# Side-chain choices for a minibinder against 7-methyl-GTP pyrophosphatase

The binder covers a patch of strands and adjoining loops near the N-terminus of its target, a 7-methyl-GTP pyrophosphatase from Pseudomonadaceae. This surface presents nonpolar side chains, a histidine and exposed backbone groups to a helical minibinder of 63 residues.

Target sequence: MPLILLASSSPYRRQLLERLHLPFAHQSPDIDETPLPGESPRALVERLARAKAAALADQPAPTLIIGSDQATAIDGEILGKPLTHERAHQQLARASGQTLVFHTGLALLDSRTGECRSEVVDFQVRFRPLDAATIDRYLLAEQPYDCAGSFKAEGLGIALFDAMQGEDPTSLIGLPLIRLAALLREAGLQVP

Starting binder sequence: SEEEREIQIGYGKLIAAQLEEAKKKGDEDGIAEALYDFANTSKGFSPEVKAKFTKKLEEILAQ

Predicted structure:
Amino acid sequence: MPLILLASSSPYRRQLLERLHLPFAHQSPDIDETPLPGESPRALVERLARAKAAALADQPAPTLIIGSDQATAIDGEILGKPLTHERAHQQLARASGQTLVFHTGLALLDSRTGECRSEVVDFQVRFRPLDAATIDRYLLAEQPYDCAGSFKAEGLGIALFDAMQGEDPTSLIGLPLIRLAALLREAGLQVP
Amino acid sequence: SEEEREIQIGYGKLIAAQLEEAKKKGDEDGIAEALYDFANTSKGFSPEVKAKFTKKLEEILAQ
């Protein structure tokens, strides 16, 4: 039985993986997450998911290493972390009344073979119309300044939406558990 | 079995690496998390493996 290693520092991804009831360890990968020139959001998240898993591939014991990354775009522009209230306000004002697609890359690297399998899972979020006062109240309440897109769907951010659509809502949080469970089964684990 | 022992040692080493990383960064929450993860994961360890990694984690914390 191989070990399972989550290549992430995200507490949310760790909490999601706990839902599969498998023992695992986690470790922060140290990679350059800068998008390449002209890179689409789907290409970016798949490349980074694979790179995060690969960063921890040198394991003394047989290990399955999980990498993941997420991005969204408005009008073709990938949204970064806003870092300030003003930039977060601008991101939410742009998202107001729009449907955003969140692209989540998932990679599973098998240290036994060196094979890395990867996929991208899309999830749509439809924002209701948001006026400036609503945006300000939300940002002051949740302070999501380290989140690309300036919201946390798992928190108060859900109150900004009209709908969510996709096959796997865990992908929106940051780790697509439906596809991960399938990849783990293909790698020889029982899930459940 | 020998496979079970190797798996237990593997997770002990990974948790030790997790703790070393958290300590180097001064990450108090990460330190507490690594110790919690060990307490839960080691419930199924043999007494020998558990003692080995209990000592290893104590050595890391002492540095």

At the start, the binder's first helix lies against target M1, L3 and the stretch from P23 to H26, while its second helix meets target H26 and R14. Every structure here is a prediction, and every outcome is computed rather than measured. Each candidate carries one replacement and is compared with the parent sequence, meaning the best design up to that point.

## 1. G44→M

The replacement G44→M, in the second helix, gives a better predicted binder. Glycine makes no steady contact with the target, whereas methionine reaches target P23. Elsewhere, binder Y36 gains contact with target R14 and a hydrogen bond to target E18, and binder D37 meets target A25. Covering the nonpolar proline ring plausibly helps, although these other shifts may contribute. M44 is carried forward.

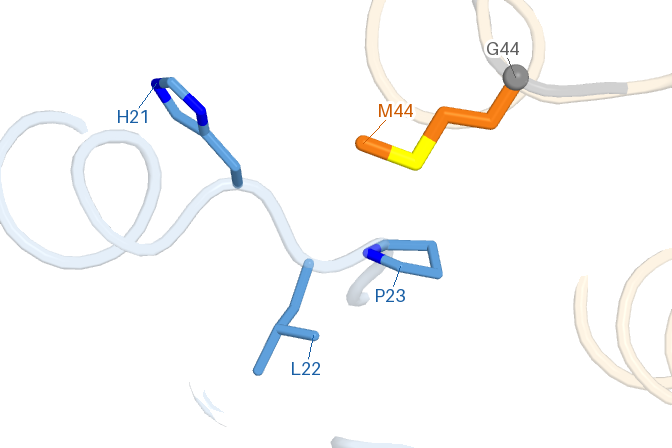
G44→M near target H21, L22 and P23, with the old binder laid onto the new pose, the old residue in gray, the new in orange and the target's residues in blue. Throughout, dashed lines are the polar contacts of just the one model drawn; some don't hold up in repeat predictions, and the text doesn't count them.

## 2. I7→L

With I7→L, in the first helix, the candidate scores about level with the parent sequence. Both side chains rest against target M1. They share the same size and nonpolar character, and their different branching seems to matter little. I7 stays.

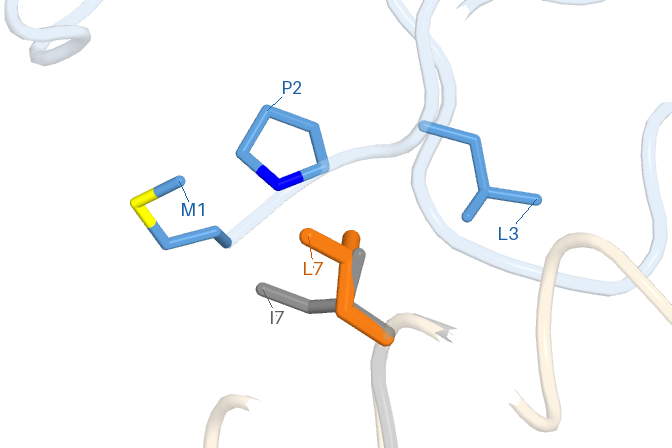
I7→L beside target M1, P2 and L3.

## 3. Y11→M

Y11→M scores far below the parent sequence. From the first helix, tyrosine lies against target L3, P23 and F24 and hydrogen-bonds to the backbone of target I4 and P23. With methionine, the binder cannot be placed reliably, so its contacts are unknown. A flexible chain lacking both ring and hydroxyl is probably a poor substitute in this site, and Y11 is retained.

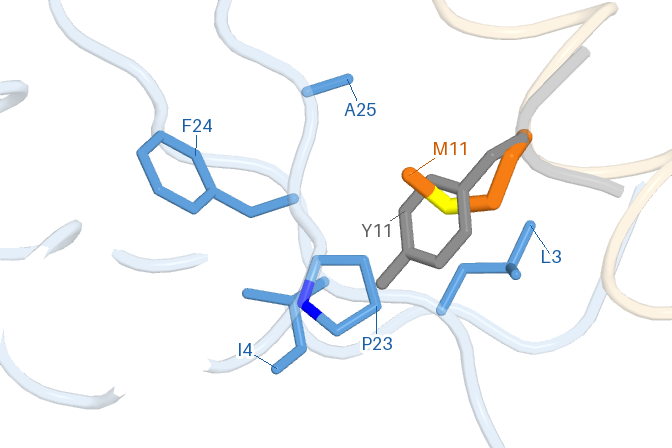
Y11→M with target L3, I4, P23, F24 and A25.

## 4. Y11→F

The candidate carrying Y11→F is a much poorer predicted binder. Phenylalanine keeps the ring and omits only the hydroxyl, yet again no dependable bound arrangement emerges. This suggests that the hydroxyl's bonds to the backbone of target I4 and P23 help fix the binder in place. The parent sequence keeps its tyrosine.

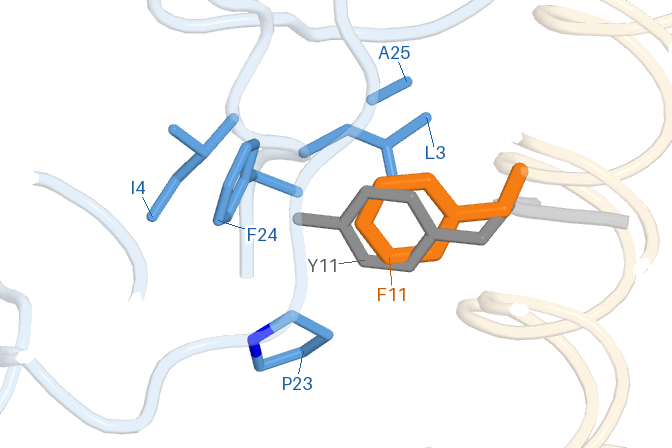
Y11→F shown among target L3, I4 and P23 through A25.

## 5. E33→L

E33→L, in the second helix, yields a poorer predicted binder. Glutamate and leucine both touch target H26, but nearby binder D37 loses its contact with target A25 and its hydrogen bond to the H26 backbone. The cost may therefore be indirect, arising from how the neighboring turn of helix sits on the target strand. E33 remains.

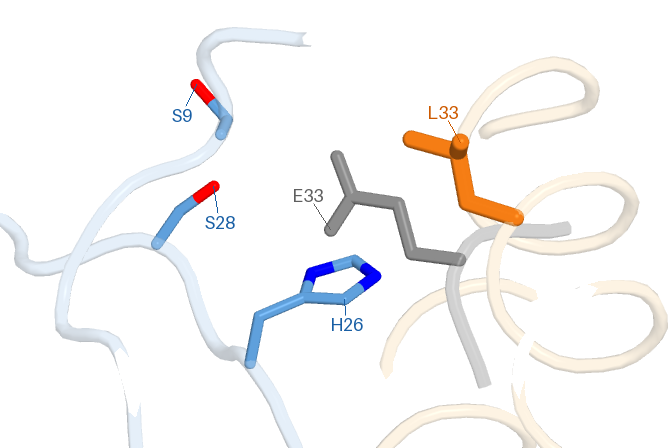
E33→L near target S9, H26 and S28.

## 6. T41→L

With T41→L, the candidate scores far above the parent sequence. Threonine, in the second helix, touches target P23 and hydrogen-bonds to the backbone of target F24. Leucine gives up that bond and spreads across P23, F24 and A25. Binder Y11 also gains contact with target A25, binder K13 with target P60 and binder L14 with target Q59, while binder Y36 loses its bond to target E18.

Fuller burial of a nonpolar patch, along with closer seating of the first helix, appears to outweigh the lost hydrogen bonds. L41 joins M44 in the parent sequence.

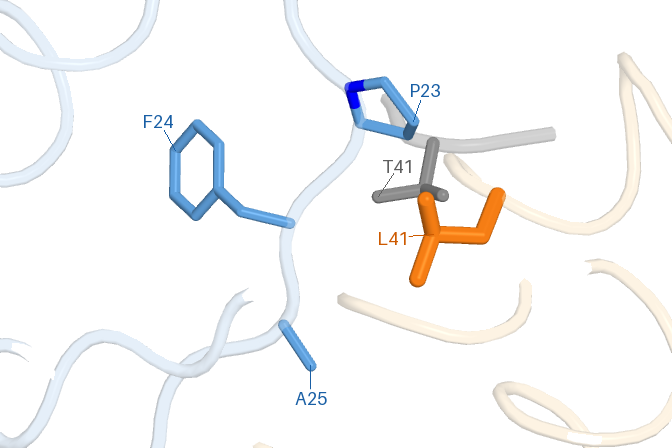
T41→L alongside target P23, F24 and A25.

## 7. D37→N

D37→N makes a better predicted binder. Aspartate and asparagine each touch target A25 and hydrogen-bond to both the backbone and side chain of target H26. Asparagine actually has less packing contact with H26, so the contacts do not explain the gain. One possibility is that a neutral amide is easier to withdraw from water than a charged carboxylate. N37 is adopted.

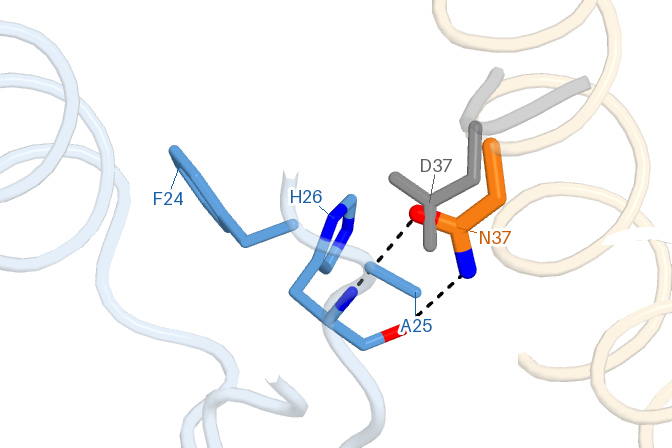
D37→N next to target F24, A25 and H26.

## 8. Y36→E

Y36→E leaves predicted binding essentially unchanged. The tyrosine, in the second helix, leans on target H26, which glutamate only grazes. Binder N37 also loses its hydrogen bond to the H26 side chain. Both interactions seem dispensable in this setting, but with no gain, Y36 stays.

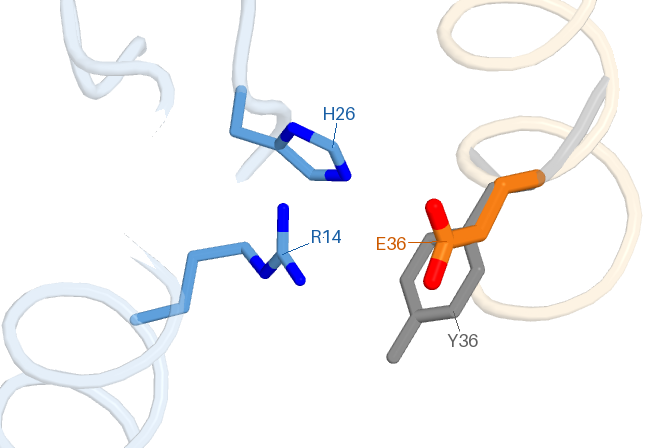
Y36→E with target R14 and H26.

## 9. I7→F

The I7→F candidate scores neither clearly above nor below the parent sequence. Isoleucine meets only target M1, while the larger ring also reaches target L3 and P23. Added contact does not necessarily improve a design, perhaps because binder Y11 already covers those residues here. I7 is kept.

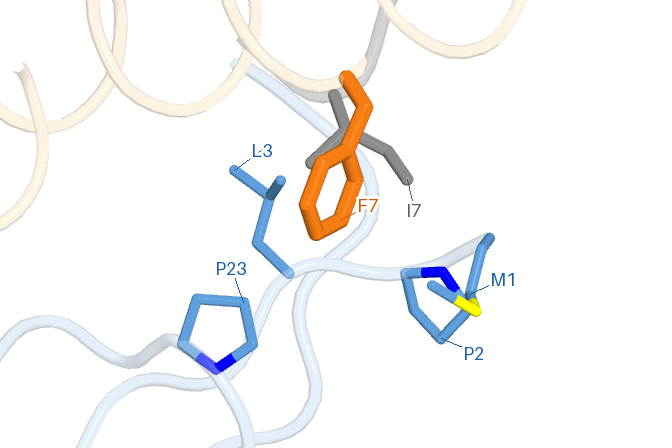
I7→F near target M1, P2, L3 and P23.

## 10. E33→F

E33→F scores below the parent sequence. In the current parent, glutamate lies against target H26 and Q27 and hydrogen-bonds to the backbone and side chain of target S28. Phenylalanine touches target S9 and H26, but its ring cannot supply those bonds. Binder Y36 gains contact and a hydrogen bond with target R14, evidently without making up the difference. Together with the leucine result, this suggests that position 33 suits a polar side chain, and E33 is retained.

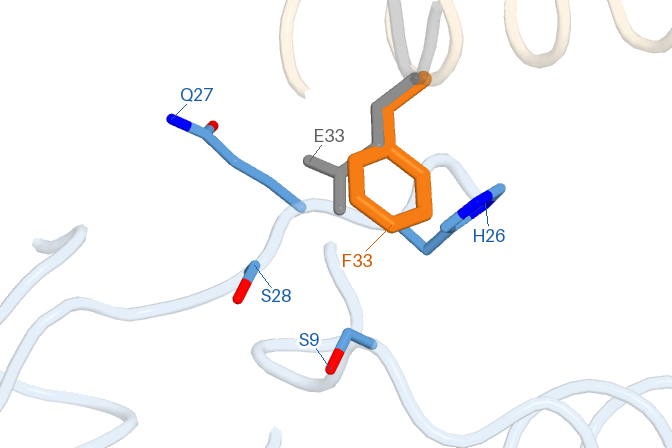
E33→F beside target S9, H26, Q27 and S28.

## 11. I7→Q

After I7→Q, the candidate is about as good a predicted binder as the parent sequence. Glutamine gives up the contact with target M1 and only brushes target L3 and P23. Since aliphatic, aromatic and polar residues all fare alike, position 7 probably contributes little. The parent sequence is unchanged.

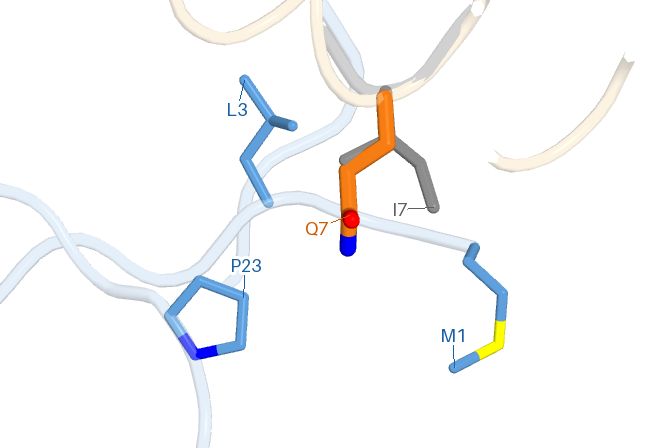
I7→Q with target M1, L3 and P23.

## 12. A17→V

A17→V, in the first helix, scores on a par with the parent sequence. Alanine already touches the target loop at P60, and valine does the same without finding another partner. The extra bulk appears to be tolerated but unrewarded, so A17 stays.

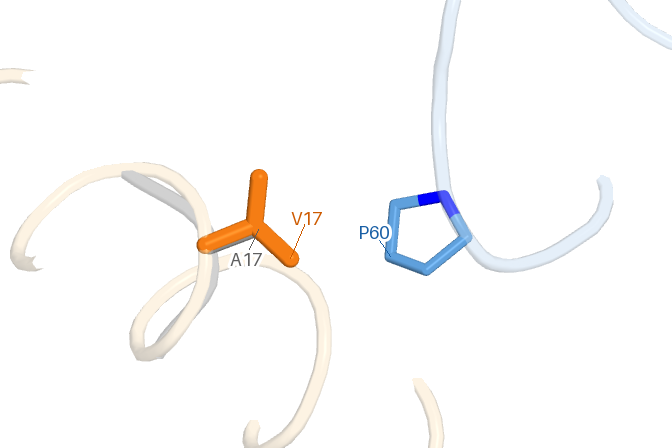
A17→V next to target P60.

## 13. N37→S

The replacement N37→S produces a poorer predicted binder. Serine preserves the hydrogen bond to the backbone of target H26, but loses the bond to its side chain and the contact with target A25. It is probably too short to engage the strand as fully as asparagine. The side-chain bond alone may not account for the drop, since Y36→E loses it without penalty. N37 remains.

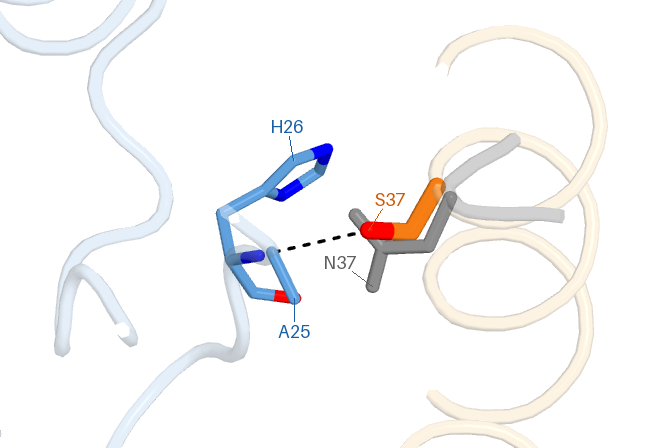
N37→S near target A25 and H26.

## 14. N37→T

With N37→T, the candidate scores below the parent sequence. Threonine keeps the contact with target A25 and the bond to the target H26 side chain, but misses the H26 backbone. Serine and threonine thus each reproduce a different part of asparagine's role, which suggests that the longer amide is useful for combining them. N37 is kept.

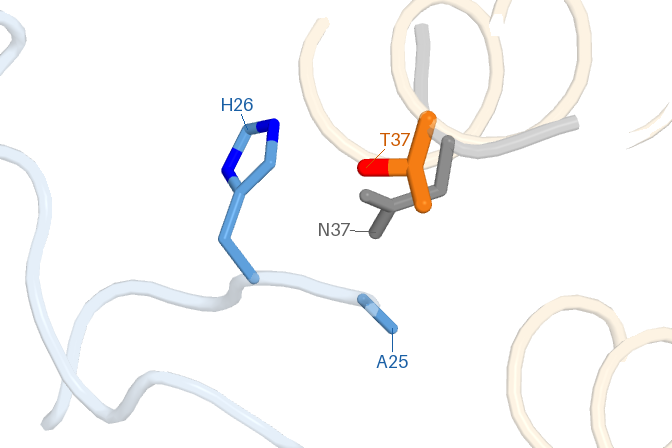
N37→T beside target A25 and H26.

## 15. Y11→L

Y11→L is a far poorer predicted binder than the parent sequence. Leucine still touches target L3, P23 and F24, but loses target A25 and the hydrogen bonds to the backbone of target I4 and P23. Binder K13 and L14 also lose their respective contacts with target P60 and Q59, and binder N37 trades its bond to the target H26 side chain for simple contact.

All the replacements tried at position 11 lack the hydroxyl, supporting the inference that nonpolar contact alone is insufficient there. Y11 stays.

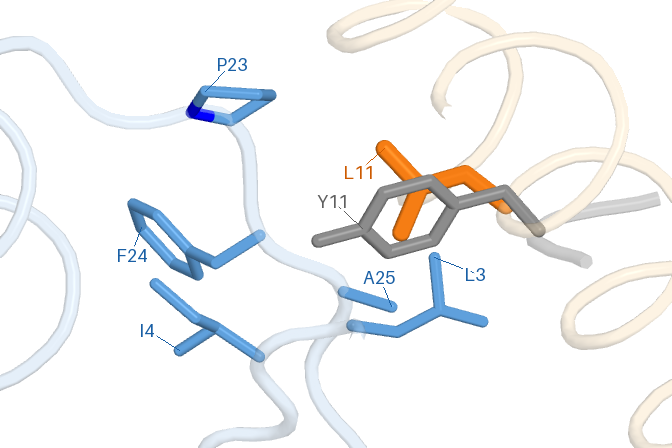
Y11→L among target L3, I4, P23, F24 and A25.

## The best design and what the target favors

The best design combines G44→M, T41→L and D37→N. It scores far above the starting sequence, and its interface is predicted with confidence.

Final binder sequence: SEEEREIQIGYGKLIAAQLEEAKKKGDEDGIAEALYNFANLSKMFSPEVKAKFTKKLEEILAQ

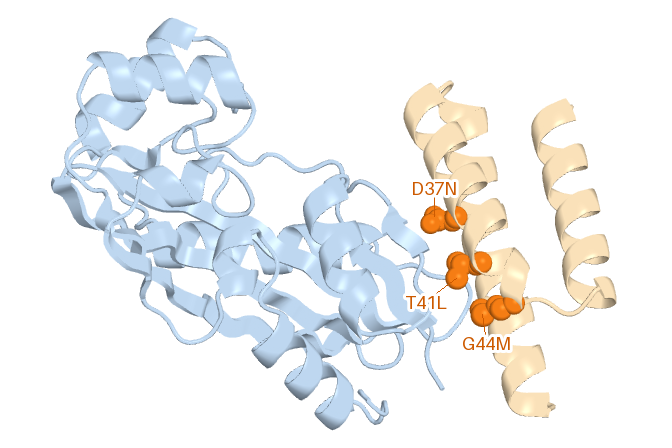
The whole final complex, with the target in pale blue, the binder in pale orange and the side chains that differ from the start as orange spheres.

The predictions favor a binder that covers the nonpolar surface around target L3, P23, F24 and A25 while hydrogen-bonding to the nearby backbone. Tyrosine at binder position 11 does both. Leucine at 41 and methionine at 44 extend the nonpolar cover, with leucine giving the larger gain. Toward target H26 and S28, the preference turns polar, with asparagine at binder position 37 and glutamate at 33.

The predictions argue against replacing binder Y11 with a nonpolar residue, even phenylalanine, against shortening N37 to serine or threonine, and against bulky nonpolar side chains at 33. Binder positions 7, 17 and 36 accept the replacements tried with little change in predicted binding, and appear to offer the most freedom.